# Fitting a nanobody to an HTH cro/C1-type protein

The surface covered by this nanobody is a patch of short helices and loops, where acidic side chains and arginines flank small hydrophobic residues. It belongs to an HTH cro/C1-type domain-containing protein from Alphaproteobacteria. Every structure and outcome here comes from prediction, and none from experiment.

Target sequence: MAQDWYGEASATFGDRLAGARETAGLSQEALAQKLGVRLETLAAWEDDVAEPRANRLQMLAGMLNVTLMWLLTGEGAGLDGPPDLVAEPGADRALVREIREVRTGLEELDARLGRLEKRLLAGESE

Starting nanobody: QVQLQESGGGLVQAGGSLRLSCAVSGSISSLAFVGWYRQAPGKQREFVASILNNGRTVYRDSVKGRFTISRDNAKNTVYLQMNSLKPEDTAVYYCNADRTFSERYSPNQGYWGQGTQVTVSS

Computed backbone of the complex, before any changes:
């Protein structure tokens, strides 16, 4: 079994899920309660004997502050990985790019909202 | 088709121990998990512990270190060893199992035993 650098490949989805949960300081019970899922089912996910659906994967990524890509594949370092992992240039290229894209989108939406608010307060001058 | 029979409940003083048994009719290896829930009067049924078919054990936080779940495949039985019992552990304990892992708790899904009373006096 490859447990070395040949990909996160030494860690499974369940390993990454459990690790991210522990890093977030959550017990299995606490995470299961936050998700609204059975504790047996969360444990099964962490042991790779069952797999969460897409909406649960998104909730997991958000709650554990990691990217969906990292959770699913091990690519990148995750958002809350050790500071040295996040700070490593090049090692997080996909993550940095994705963060930049999300930030750019948020800036565009914020600017768009600001323009709409100004129009509303000004009585829609044009 | 699958039936679960609990035994081993009773009255015990705080700090004491009890061992619950859940006998499974049929092959225990066909079940994804076998575990225990409990319900105190006026409260919702709550998870206590479970053992998955791969041998992984899972516990609610408040019982970790005090309770131990184990499985004997030859006897088709799951045990819950309860040590350092507290009055808050007083409840009817139900054995629960299912053939699959569902995401949501449903009290009408899976297999349930009739329950065994555990009473912990102070």
């Amino acid at each position: 079994m490859a447990q070395d650098w040949y990909g996160e490949a030494s860690a499974t989805f369940g390993d990454r899920l459990a690790g991210a949960r522990e890093t977030a300081g959550l017990s299995q019970e606490a995470l299961a309660q936050k998700l609204g899922v059975r504790l047996e089912t969360l444990a099964a996910w962490e042991d790779d004997v069952a797999e969460p659906r897409a909406n649960r994967l998104q909730m997991l990524a958000g709650m554990l502050n990691v990217t969906l890509m990292w959770l699913l594949t091990g690519e990148g370092a995750g958002l809350d990985g050790p500071p040295d992992l996040v700070a490593e240039p090049g090692a997080d290229r996909a993550l940095v790019r994705e963060i930049r894209e999300v930030r750019t989108g948020l800036e565009e939406l914020d600017a768009r909202l600001g323009r709409l608010e100004k129009r509303l307060l000004a009585g829609e001058s044009e | 088709q699958v039936q679960l029979q609990e035994s081993g409940g009773g009255l015990v003083q705080a700090g004491g121990s009890l061992r619950l048994s859940c006998a499974v009719s049929g092959s225990i290896s066909s079940l994804a998990f076998v575990g225990w829930y409990r319900q105190a009067p006026g409260k919702q049924r709550e998870f206590v512990a479970s053992i998955l078919n791969n041998g992984r054990t899972v516990y609610r936080d408040s019982v970790k270190g005090r309770f131990t779940i184990s499985r004997d495949n030859a006897k088709n039985t799951v045990y819950l060893q309860m040590n350092s019992l507290k009055p808050e552990d007083t409840a009817v304990y139900y054995c629960n199992a299912d053939r699959t892992f569902s995401e949501r708790y449903s009290p009408n899904q899976g297999y349930w035993g009739q329950g065994t009373q555990v009473t912990v006096s102070s």

Residues are numbered sequentially along each chain, not by an antibody scheme. Mutations always refer to the binder, and each design was compared with the incumbent, the best so far. Initially, the binder's framework and CDR2 followed the target from S27 to D47, while CDR3 reached from target R38 to R56.

## Design 1: S50K, Y59I, F101I

Binder S50 rested against target E40, Y59 grazed L39, and F101 covered E40, A44, V49 and A50. The modelled interface deteriorated sharply, leaving no reliable pose. Lysine may have been too long for the serine's space, despite its complementary charge, and isoleucine offers less surface than a ring.

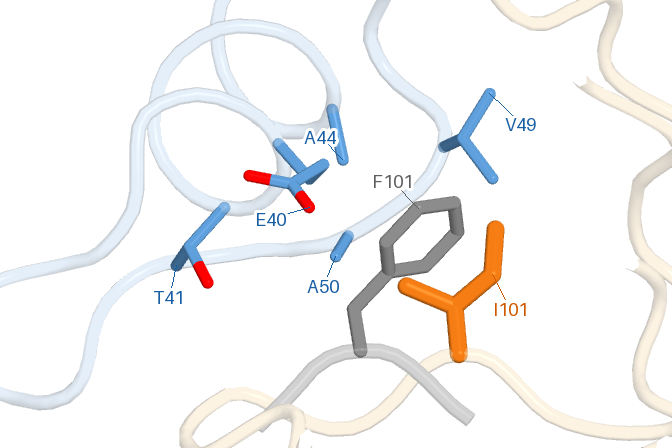
F101I near target E40, A44, V49 and A50, with the old side chain gray, the new one orange and target residues blue. Each close-up shows one of several predicted models, with close polar atoms joined by dashes; the text follows the consensus of the predictions, so the two can differ.

## Design 2: F33L, L52P, Y59N

Binder F33 lay against target R38 and E40, L52 covered A43 and A44, and Y59 skimmed L39. Again the modelled interface deteriorated severely, and the binder could not be placed with confidence. Lost hydrophobic cover is a plausible cause, and proline may also have distorted CDR2.

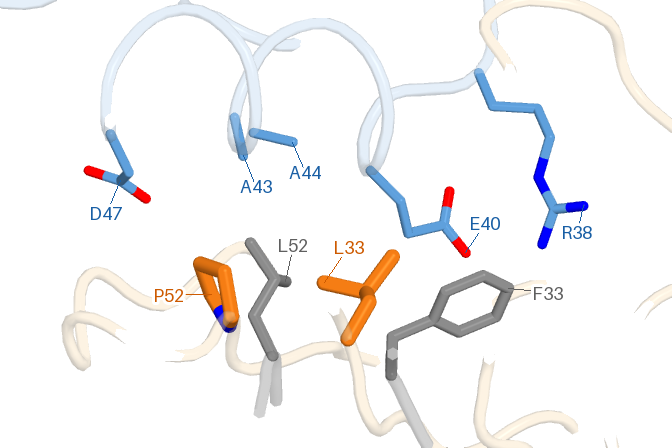
L52P and F33L near target R38, E40, A43 and A44.

## Design 3: F101Y, S102D, E103D

In CDR3, F101 covered the target patch around A44, S102 made a backbone hydrogen bond with T41, and E103 contacted R38 and W45 and paired with target R56. The modelled interface improved, making this the incumbent. Both aspartates formed salt bridges with target R53, Y101 took over the T41 bond, and binder S50 gained a hydrogen bond to E40. Engaging R53 probably helped, though the three mutations cannot be separated.

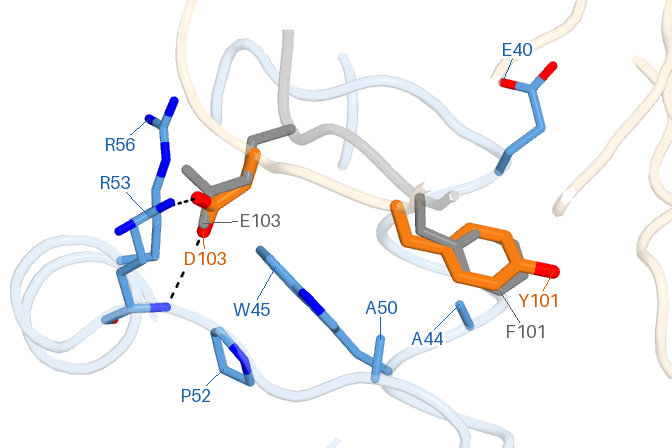
E103D and F101Y near target E40, A44, W45, R53 and R56.

## Design 4: R56K, N96A, D103W

Binder R56 bonded to target Q28 and D47, N96 brushed R38, and D103 paired with R53. A large deterioration of the modelled interface followed. K56 still touched D47 but made no salt bridge, A96 had no lasting contact, and W103 lay against target V37, W45 and R56. The new packing apparently could not repay the lost charge pairs.

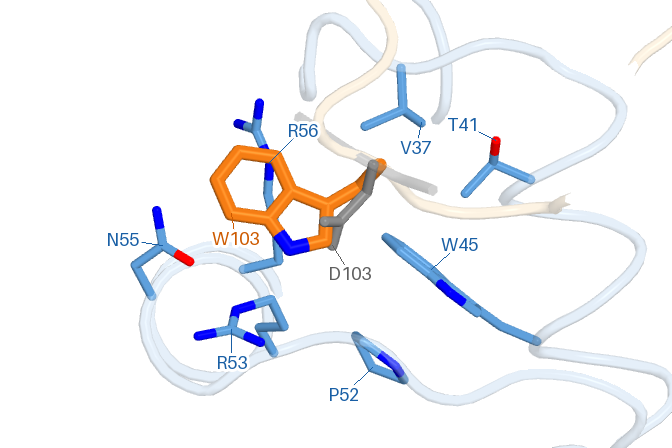
D103W near target V37, W45, R53 and R56.

## Design 5: R56M, Y59R, D103G

Binder R56 and D103 held salt bridges to target D47 and R53, while Y59 hardly reached L39. The modelled interface deteriorated greatly. M56 leaned on A43 and D47, R59 stayed peripheral, and G103 made backbone hydrogen bonds with R38 and T41. Losing the same two salt bridges was the likely cost.

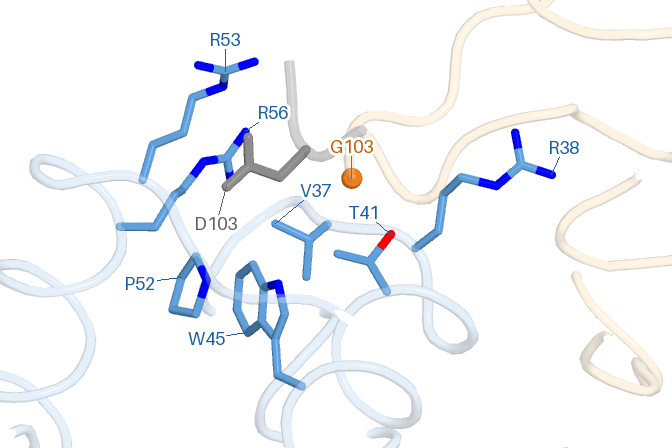
D103G near target R38, T41, R53 and R56.

## Design 6: V58L, N96Y

Binder V58 touched target L39, and N96 sat at the edge of R38. The modelled interface was essentially unchanged, so the incumbent stayed. L58 extended to E40 and A43, and Y96 hydrogen-bonded to R38, but binder L52 left A43 and A44. Gains and losses may have cancelled.

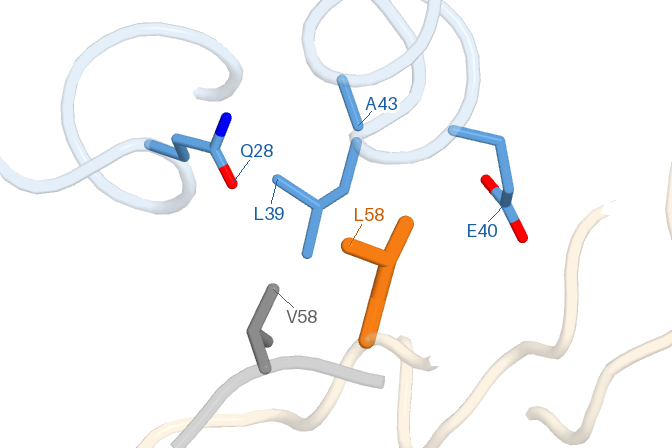
V58L near target L39, E40 and A43.

## Design 7: Y101F, D103E, R104Y

Binder Y101 covered target A44 and bonded to T41, D103 paired with R53, and R104 lay against that same, like-charged arginine. The modelled interface deteriorated. F101 lost the T41 bond, E103 paired with target R56, Y104 hydrogen-bonded to it, and binder D102 switched to R38. R53 was left without a salt bridge, which may have outweighed relieving the repulsion.

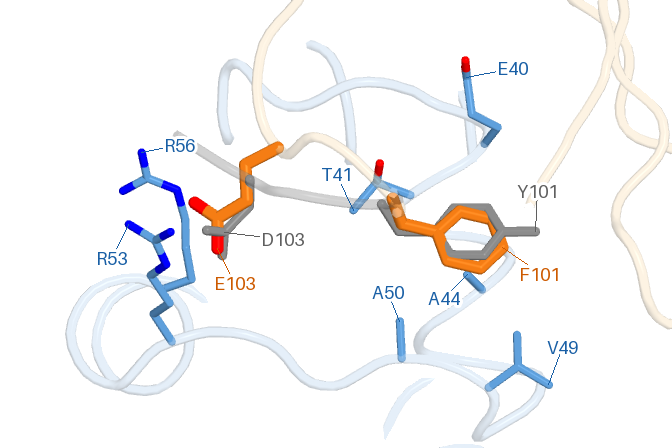
D103E and Y101F near target T41, A44, R53 and R56.

## Design 8: S50Q, N96S

Binder S50 hydrogen-bonded to target E40, and N96 only grazed R38. The modelled interface deteriorated so far that no dependable pose emerged. As with lysine earlier, a long side chain at position 50 may have crowded E40, although neither was tested alone.

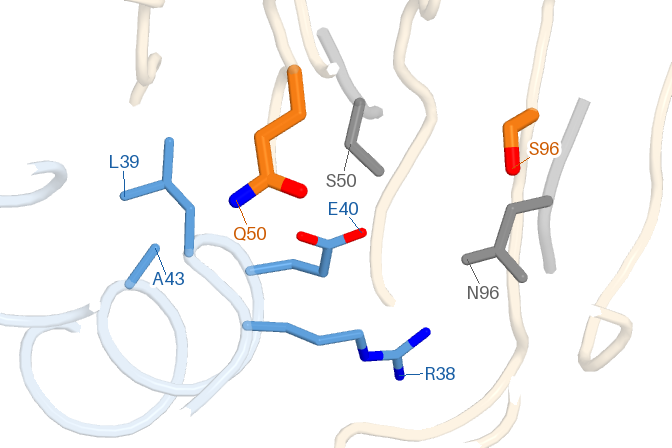
S50Q and N96S near target R38 and E40.

## Design 9: F33N, L52F, D102L

Binder F33 met target R38 and E40, L52 covered E40, A43 and A44, and D102 paired with R53. The result was a steep deterioration of the modelled interface, with no trustworthy placement. Removing one ring, adding bulk against the helix and deleting a charge could each have contributed.

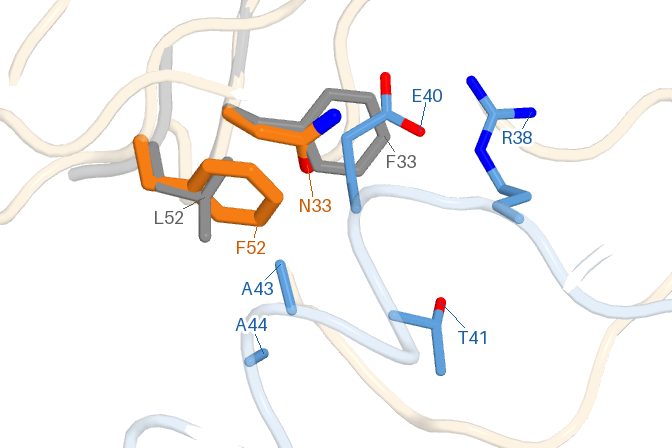
L52F and F33N, laid onto the earlier pose, near target R38, E40, A43 and A44.

## Design 10: Y59L, D103R, R104S

Binder Y59 skimmed target L39, while D103 and R104 both faced R53. The modelled interface deteriorated badly. L59 remained marginal, R103 found no steady partner, and S104 just reached target R56. A positive charge at position 103 was probably unwelcome between two target arginines.

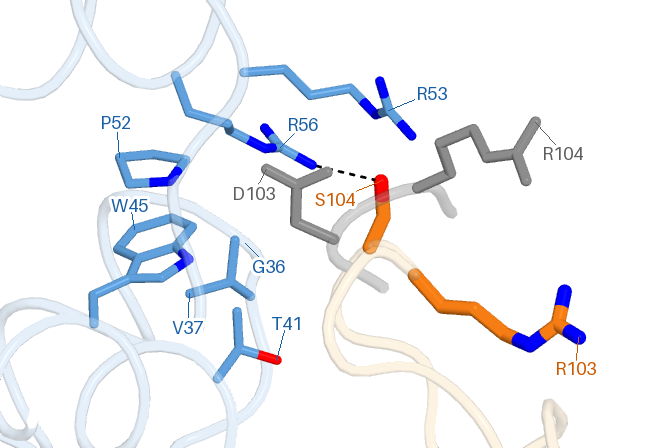
D103R and R104S near target W45, R53 and R56.

## Design 11: Y101F, D102E, D103F

Binder Y101 spanned target E40, T41, A44 and A50, and both aspartates paired with R53. Here the modelled interface deteriorated by a wide margin. F101 retained the T41 bond and E102 the salt bridge, but F103 made no stable contact. This suggests that an acid at 102 could not stand in for D103.

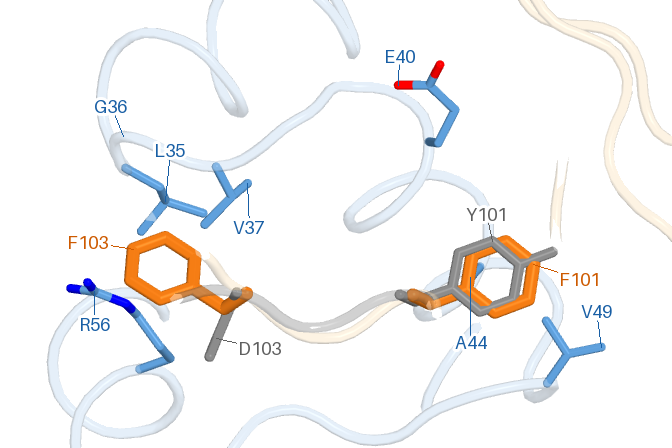
Y101F and D103F, with the old binder laid onto the new pose, near target V37, A44, V49 and R56.

## Design 12: F33H, Y101F, R104Y

Binder F33 touched target R38 and E40, Y101 bonded to T41, and R104 adjoined R53. The modelled interface deteriorated. H33 kept only E40, F101 lost the T41 bond, and Y104 scarcely reached R53. As in design 7, the S50 bond to target E40 and the D102 bridge to R53 vanished, perhaps because the shared mutations repositioned CDR3.

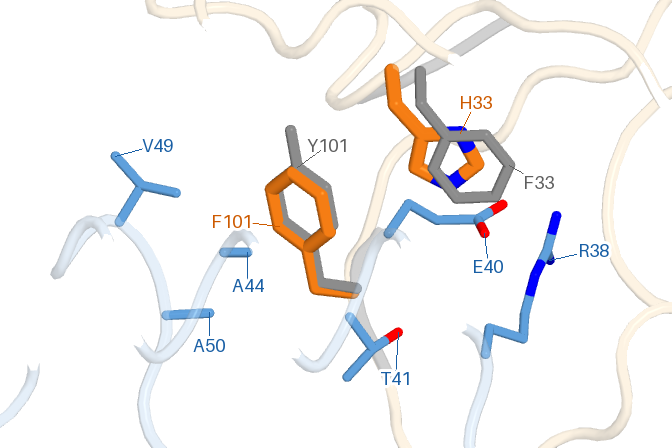
Y101F and F33H near target R38, E40, T41 and A44.

## Design 13: R56Q, N96D, D103L

Binder R56 paired with target D47, N96 brushed R38, and D103 paired with R53. The modelled interface deteriorated drastically, and the pose became uncertain. An acid near R38 evidently did not compensate for neutralizing both salt-bridging residues.

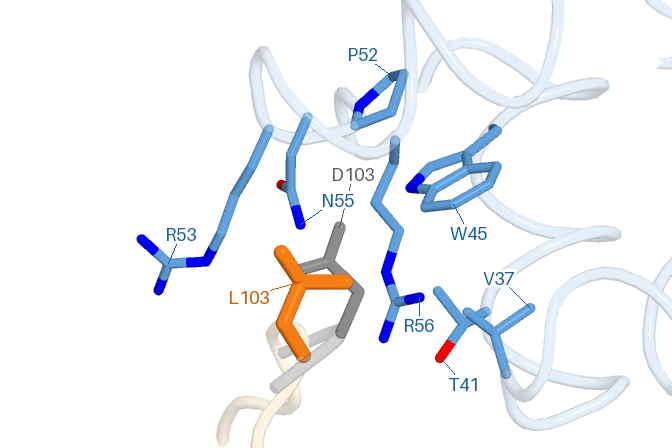
D103L, laid onto the earlier pose, near target W45, R53 and R56.

## Design 14: F33L, L52V

Binder F33 and L52 both contacted target E40, with F33 also meeting R38 and L52 the two helix alanines. The modelled interface deteriorated heavily. L33 kept only R38, V52 lost steady contact, and binder N54, R56 and D61 lost hydrogen bonds. Both replacements were hydrophobic, so size and shape seemed to matter.

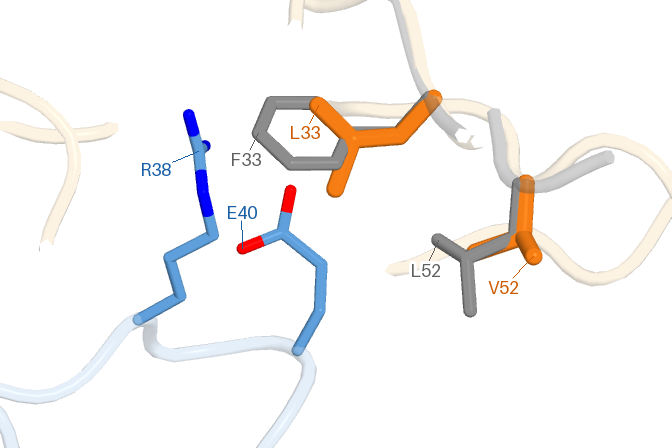
F33L and L52V, with the old binder laid onto the new pose, near target R38 and E40.

## Design 15: F33Y, R56Q, N96Y

Binder F33 and N96 bordered target R38, while binder R56 held Q28 and D47. The modelled interface deteriorated strongly and gave no credible pose. Since design 6 had tolerated N96Y, suspicion fell on the other two mutations or the combination.

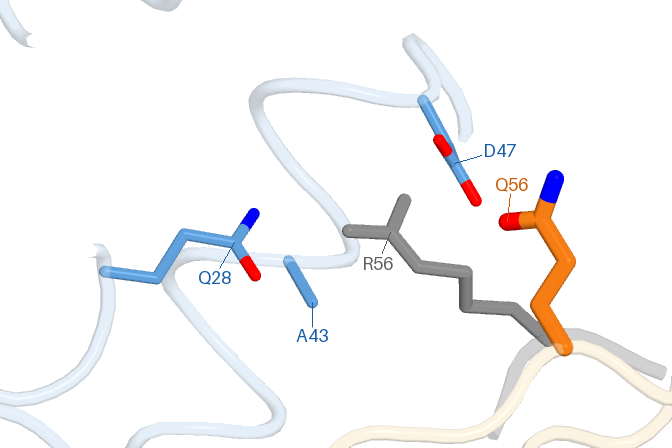
R56Q, laid onto the earlier pose, near target Q28, A43 and D47.

## Design 16: F33Y, Y101W, D102E

Binder F33 lay against target R38 and E40, Y101 covered the A44 patch, and D102 paired with R53. The deterioration of the modelled interface was large. Y33 hydrogen-bonded to R38 but left E40, W101 still covered the patch, and E102 traded its salt bridge for a backbone bond with T41. The larger residues may have displaced contacts around target E40, which also lost binder L52 and the S50 hydrogen bond.

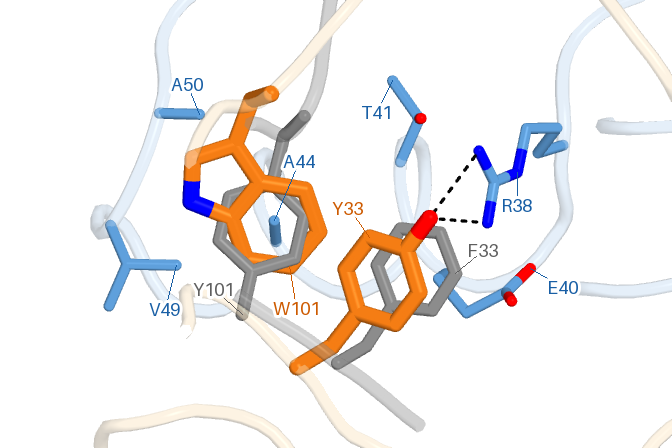
Y101W and F33Y near target R38, E40, T41 and A44.

## Design 17: T57R, N96Y

Binder T57 had no steady target contact, and N96 grazed R38. The modelled interface improved, and both mutations passed into the new incumbent. Y96 hydrogen-bonded to target R38, as did the backbone of binder D102. Better engagement of R38 may have helped, but design 6 made those bonds without a net gain. R57 found no partner, so the contacts leave its role unexplained.

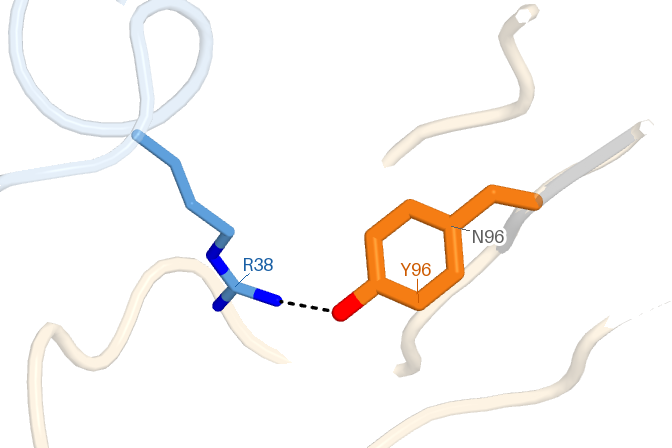
N96Y, with the old binder laid onto the new pose, near target R38.

## Design 18: D98E, Q109M

Binder D98 formed a salt bridge with target R38, which Q109 only brushed. The modelled interface deteriorated markedly, and the pose shifted. E98 kept the bridge and added a bond to T41, M109 made no lasting contact, and binder T100 and D102 lost their backbone bonds to R38. The longer acid may have pushed the loop out of position.

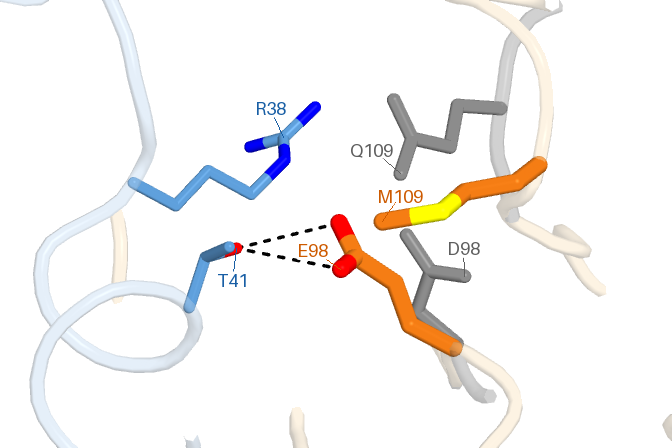
D98E and Q109M, with the old binder laid onto the new pose, near target R38 and T41.

## The design carrying T57R, N96Y, F101Y, S102D and E103D

Design 17 was the best overall, with a confidently modelled interface greatly improved over the start.

Final nanobody: QVQLQESGGGLVQAGGSLRLSCAVSGSISSLAFVGWYRQAPGKQREFVASILNNGRRVYRDSVKGRFTISRDNAKNTVYLQMNSLKPEDTAVYYCYADRTYDDRYSPNQGYWGQGTQVTVSS

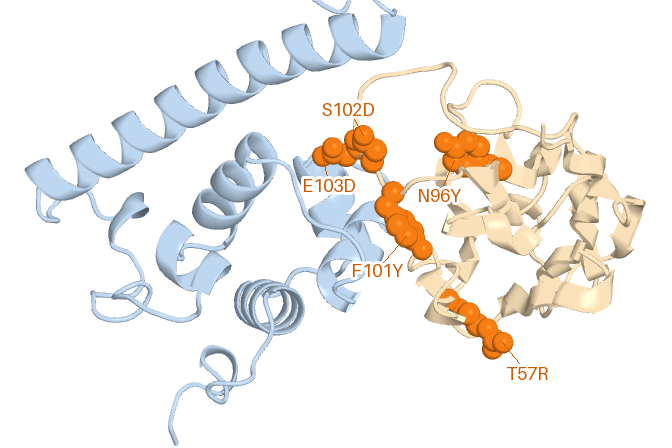
The final complex, with the target pale blue, the binder pale orange and side chains that differ from the start as orange spheres.

## What this target wants

The predictions favor short acids facing the target's arginines: binder D98 at R38, and D102 and D103 at R53. Binder Y96 adds a hydrogen bond to R38, while binder R56 supplies a positive charge for target D47.

Around target E40 and the neighboring alanines, they favor a close fit from binder F33, a small polar S50, a medium hydrophobic L52 and an aromatic Y101. Binder F47, N54, R60 and D61 also contribute contacts, but were never varied.

The models argue against enlarging position 50, reshaping 33 or 52, replacing binder R56, lengthening the CDR3 acids, or removing the negative charge at 103. Because mutations always came in groups, these preferences remain inferences from predicted patterns.